The target is Cthe_2159, a carbohydrate-binding domain-containing protein from Acetivibrio thermocellus, or possibly one domain of it. The site is made mostly of loops, where phenylalanines sit among acidic side chains.

Target sequence: CGGKGAVQPSGVSTGDVNAKIVFDNDKVNADNVDGLSVSEREVKITKPGMYTFSGTWNDGQILVDIGKEFEAVLVLDGVNITNTKSAPIYIKSAEKVKIELADGKDNVLTDAEFYEFEDPQDNKPNACIYSRDDITIKGNGNLTVNANFNNGIGTSNDLKITGGNITVKAFNNGLKGNDSVTISGGNIDITAEADGIKVENTEEPHKGYVNITGGTIKIRAKDDAIDSVRSVSINNADVKVSVGGKDVKCEGVLNIAEGCLGKLEE

Starting minibinder, 72 residues: MSVAEKAKVTYVFLFEENADNVELKKRIAEKYVKYLKLLQAKAEAAGDEEDLAELQEELASFLANIEEYTGS

Every structure and every effect on binding described here is computed, not measured.

At the start, the binder's first helix rests against target Phe117, Pro120, Asn123 and Phe149. Its second helix covers target Phe114 and Phe171 and forms salt bridges with Glu113, Glu116 and Glu193. Throughout, residues numbered above 100 belong to the target and the rest to the binder. Each trial modifies the running best, initially the starting design, and replacements carry forward only if the trial ranks higher.

## Trial 1: Four lysines

Q: What does K6Q/K31R/K34Q/K42Q, spanning both helices, do?

A: It ranks lower than the running best. The neutral glutamines at 34 and 42 give up salt bridges to target Glu113 and Glu116, while position 6 shifts from Pro120 to Glu116. Arg31 gains a bridge to Glu113 but leaves Phe114 and Phe149. Losing positive charge beside acidic loops plausibly hurts, though no replacement is isolated.

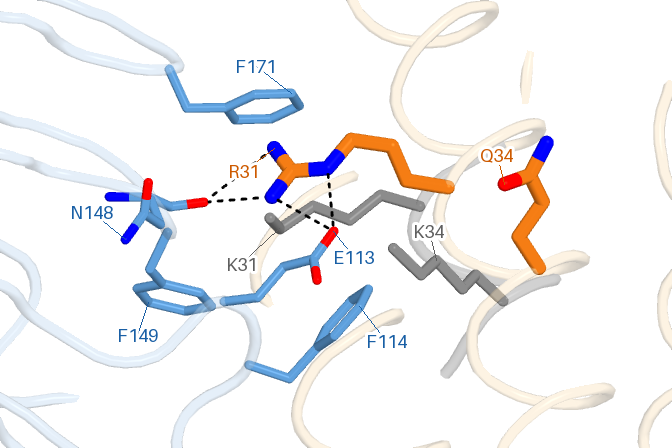
K31R and K34Q, with old side chains in gray and new ones in orange, beside target Glu113, Phe114 and Asn148 in blue. Throughout, dashed lines are the polar contacts of just the one model drawn; the text follows the consensus of the predictions, so the two can differ.

## Trial 2: Isoleucine at 9

Q: How does V9I, in the first helix, fare?

A: The calculation favors it, and it joins the running best. Val9 touches only target Pro120, whereas Ile9 also reaches Gln121. The extra carbon probably improves the fit against this loop.

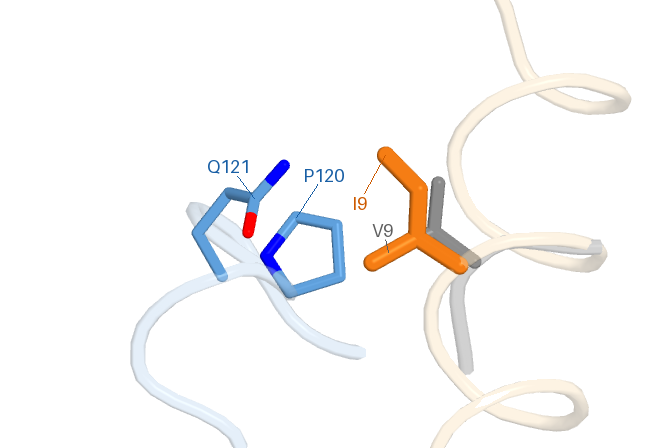
V9I beside target Pro120 and Gln121.

## Trial 3: Tyrosine at 31

Q: What happens with K31Y, in the second helix?

A: The modelled interaction gets much weaker. Lys31 lays its chain against target Phe114, Phe149 and Phe171 while hydrogen bonding to the backbone of Glu113 and Asn148. A rigid ring may be unable to do both, but the variant cannot be placed reliably, so its contacts are unknown.

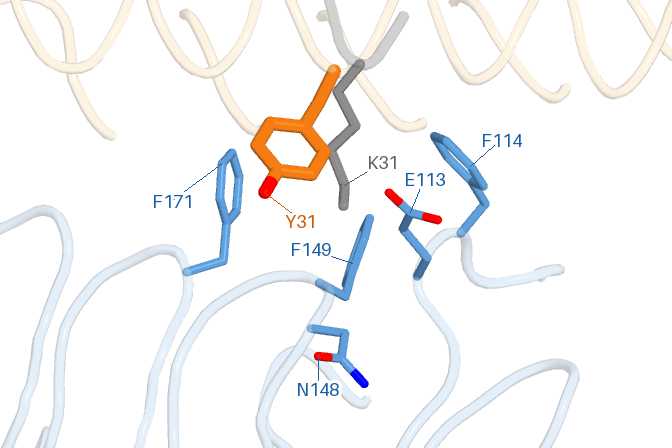
K31Y with target Glu113, Phe114, Asn148, Phe149 and Phe171.

## Trial 4: Glutamate at 34

Q: What does the second-helix charge reversal K34E do?

A: It is strongly disfavored by the calculation. Contact with target Phe114 remains, but the salt bridge to Glu113 gives way to neighboring negative charges. Exchanging attraction for repulsion is the likely cost.

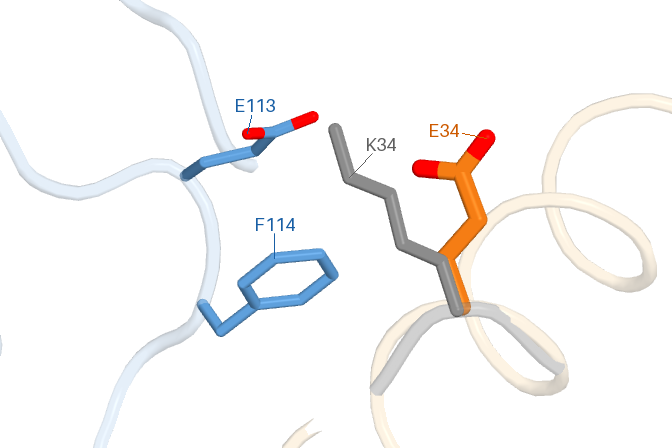
K34E beside target Glu113 and Phe114.

## Trial 5: Lysines and rings

Q: Where does K6L/F13Y/K31R/Y35F rank?

A: Far lower than the running best. Leu6 cannot make lysine's hydrogen bond to the target Glu118 backbone, Tyr13 loses Gln121, and Arg31 again trades Phe149 and the Glu113 backbone bond for a salt bridge. Phe35 still meets Phe114. Any of the replacements could contribute.

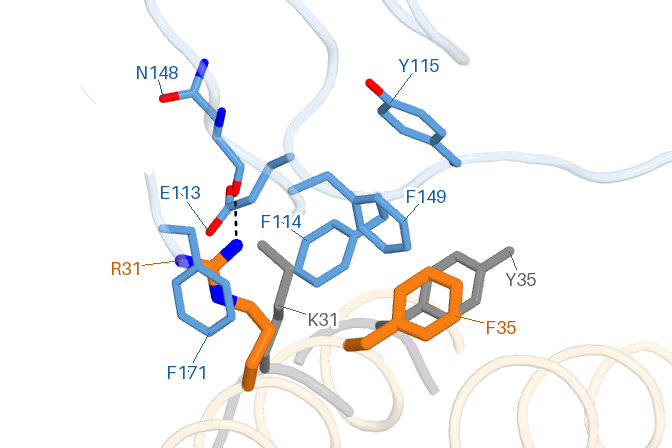
K31R and Y35F with target Glu113, Phe114 and Phe149.

## Trial 6: Positions 9, 14, 34 and 35

Q: What comes of I9L/L14I/K34R/Y35S?

A: It is computed to be very unfavorable. Leu9 loses target Gln121, Arg34 keeps the Glu113 bridge but leaves Phe114, and Ser35 offers Phe114 a much smaller side chain. Ile14 adds Asn150 and Phe171, apparently without compensating.

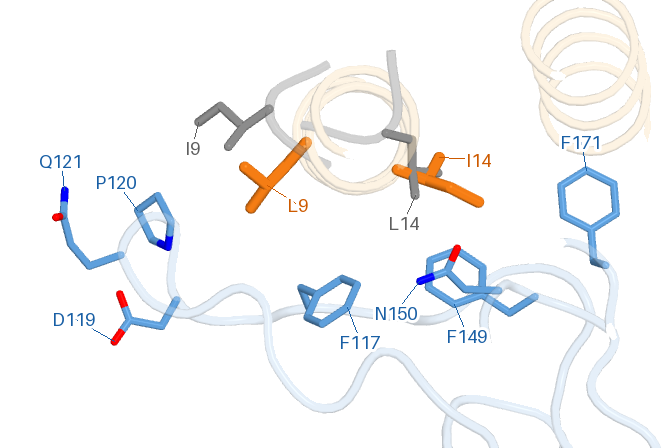
L14I and I9L with target Pro120, Gln121, Phe149 and Phe171.

## Trial 7: Threonine at 35

Q: How does Y35T alone, in the second helix, compare?

A: It ranks far lower. Thr35 still touches target Phe114, but the bridge from binder Lys34 to Glu113 disappears and first-helix contacts rearrange. Tyrosine's bulk may help seat the binder, and beta-branched threonine generally suits helices less well.

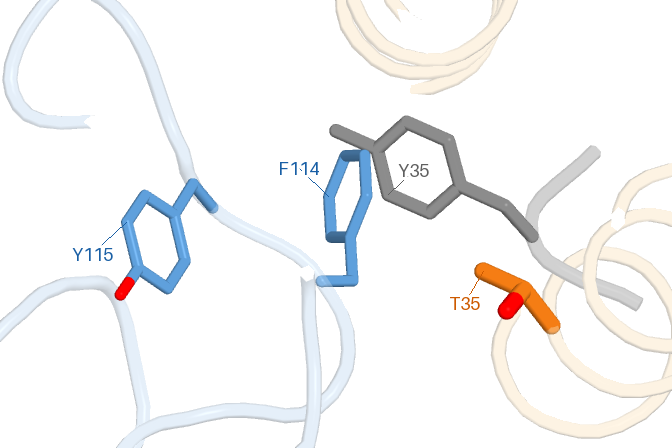
Y35T beside target Phe114 and Tyr115.

## Trial 8: Methionine at 28

Q: What is the effect of I28M, in the second helix?

A: The calculation strongly disfavors it. Both side chains rest on target Phe171; elsewhere, binder Tyr11 gains Phe149 and binder Phe13 loses Gln121. These contacts do not explain so large a drop.

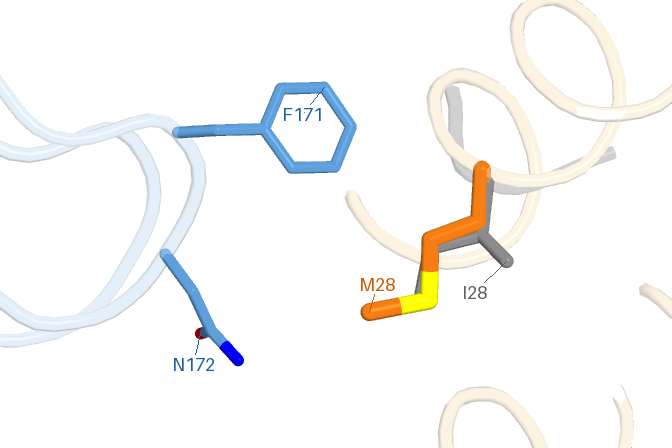
I28M beside target Phe171 and Asn172.

## Trial 9: Arginine at 6

Q: What does K6R do in the first helix?

A: The ranking is about the same, so Lys6 stays. Arg6 keeps target Pro120 and the Glu118 backbone bond and adds a bond to the Phe117 backbone, while binder Met1 leaves Pro120. An extra hydrogen bond need not bring a net gain.

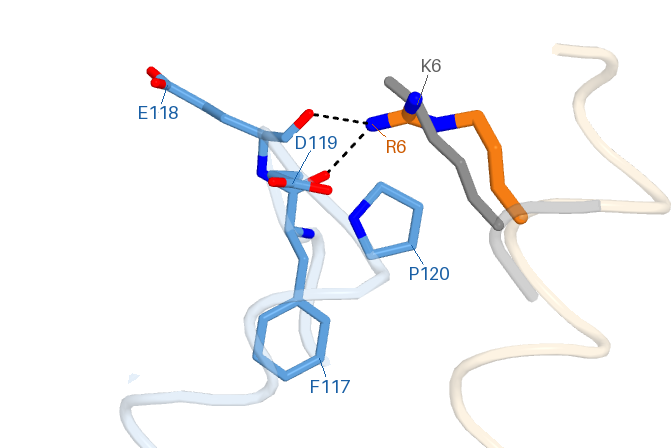
K6R with target Phe117, Glu118 and Pro120.

## Trial 10: Glycine at 31

Q: What follows from K31G?

A: The design ranks far lower and has no dependable binding geometry. Glycine has no side chain to reach the target's phenylalanines or backbone, which suggests that lysine contributes actively here.

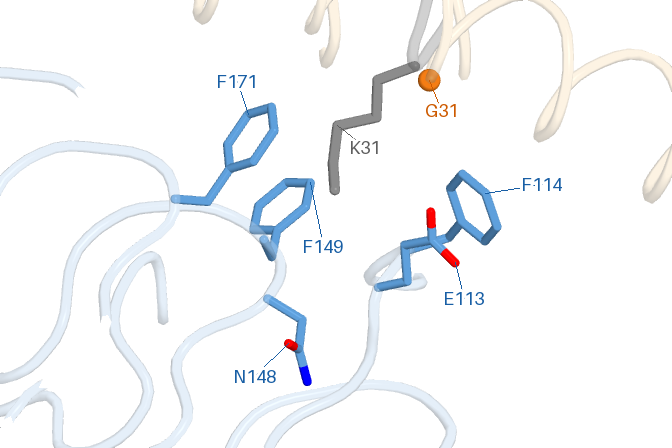
K31G with target Glu113, Phe114, Asn148, Phe149 and Phe171.

## Trial 11: Tyrosine at 38

Q: How does L38Y, farther along the second helix, fare?

A: The modelled interaction gets weaker. Leu38 sits against target Phe114, whereas Tyr38 only grazes Glu116. The larger ring seemingly cannot take over leucine's hydrophobic contact.

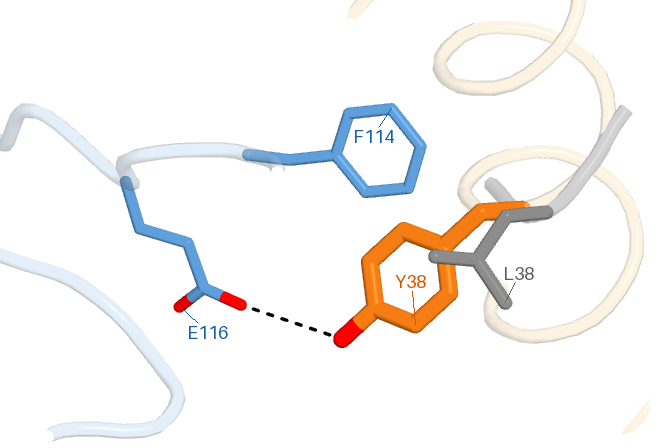
L38Y beside target Phe114 and Glu116.

## Trial 12: Methionine at 24

Q: What is the effect of L24M, early in the second helix?

A: It ranks higher and joins Ile9 in the running best. Leu24 only skims target Phe171, Asn172, Glu193 and Ala194, while Met24 settles against the first three. Its longer, flexible chain probably closes a gap.

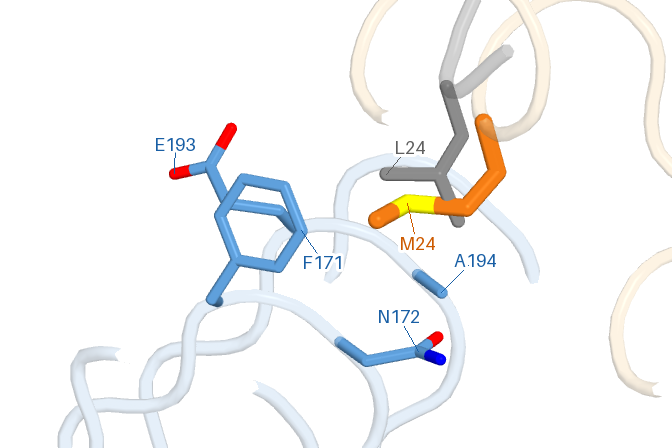
L24M with target Phe171, Asn172, Glu193 and Ala194.

## Trial 13: Positions 9, 18, 27 and 31

Q: What happens with I9F/N18G/R27K/K31M?

A: The set is computed to be very unfavorable. Phe9 keeps target Pro120 and Gln121, and Lys27 keeps the Glu193 bridge, though not the backbone bond. Met31 retains the phenylalanine contacts but loses lysine's hydrogen bonds, and Gly18 loses the bond to Asn172. These polar losses are plausible causes but cannot be separated.

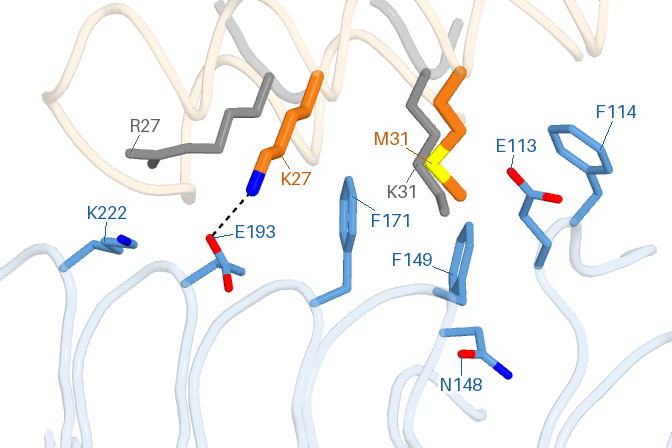
K31M and R27K with target Glu113, Asn148, Phe171 and Glu193.

## Trial 14: Positions 6, 21, 27 and 34

Q: Where does K6P/N21A/R27K/K34N rank?

A: It ranks much lower. Pro6 and Asn34 disengage from the target, and Ala21, in the connecting loop, loses the hydrogen bond to Asp223. Lys27 still pairs with Glu193, but the bridges to Glu113 and Glu116 vanish. Proline may also distort the first helix.

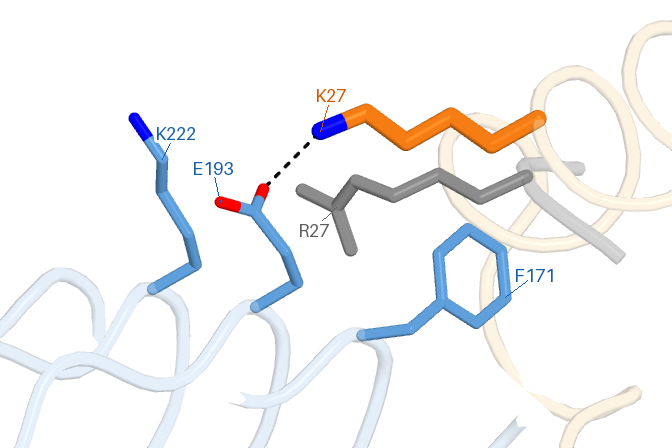
R27K with target Phe171, Glu193 and Lys222.

## Trial 15: Positions 15, 23, 27 and 30

Q: What comes of F15L/E23P/R27K/E30A?

A: It is favored by the calculation, and all four replacements enter the running best. Lys27 gives up arginine's bond to the target Glu193 backbone but keeps the salt bridge, lies against Phe171 and no longer sits near the positive Lys222. The other three make no lasting target contact, yet could act through the fold or by removing negative charge, so Lys27 cannot take sole credit.

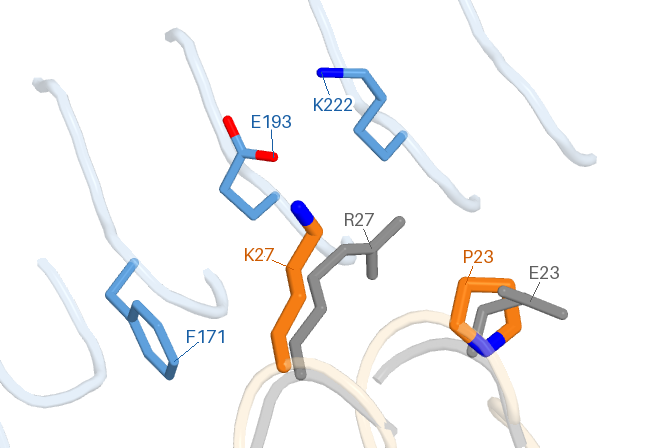
R27K and E23P with target Phe171, Glu193 and Lys222.

## Trial 16: Glycine at 17

Q: What does E17G do in the first helix?

A: The modelled interaction is essentially unchanged, so Glu17 stays. It pairs with target Lys176 but also lies near Glu200. Glycine removes both the attraction and the repulsion, which may cancel.

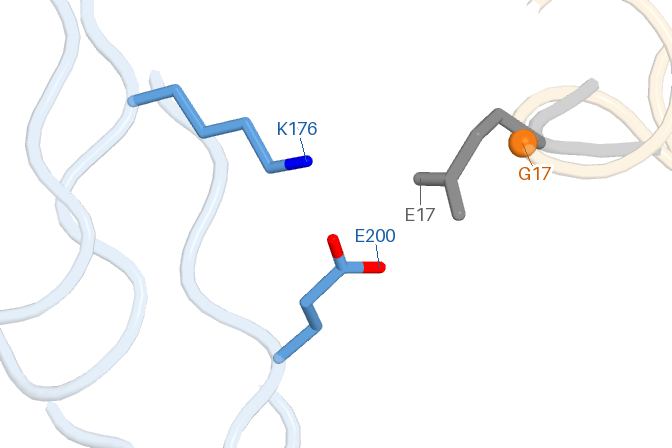
E17G beside target Lys176 and Glu200.

## The resulting design

The overall best carries V9I/F15L/E23P/L24M/R27K/E30A. It ranks far higher than the start, and its interface is predicted with confidence.

Final sequence: MSVAEKAKITYVFLLEENADNVPMKKKIAAKYVKYLKLLQAKAEAAGDEEDLAELQEELASFLANIEEYTGS

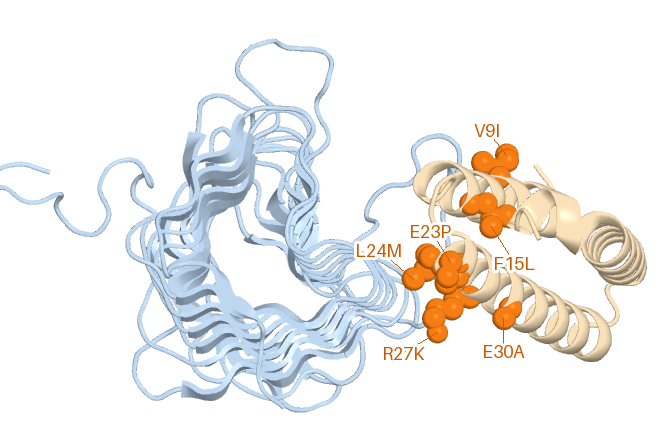
The final complex, with the target in pale blue, the binder in pale orange and side chains that differ from the start as orange spheres.

The predictions favor a binder that covers the target's phenylalanines while placing positive charges beside its glutamates. Lys31 appears central, combining a slender chain for the rings with an amine for the backbone; every design that replaces it ranks lower. Around it, the favored design sets Tyr35 and Leu38 against target Phe114 and Ile28 against Phe171, with lysines at 27, 34 and 42 facing Glu193, Glu113 and Glu116. Slightly more hydrophobic reach is favored at Ile9 and Met24, while position 6 accepts lysine or arginine and position 17 tolerates glycine.

The predictions argue against an acid at 34, tyrosine or glycine at 31, a small polar residue at 35, tyrosine at 38 and methionine at 28. Hydrophobic shape seems to need matching position by position, since methionine meets target Phe171 from both 24 and 28 with opposite computed outcomes.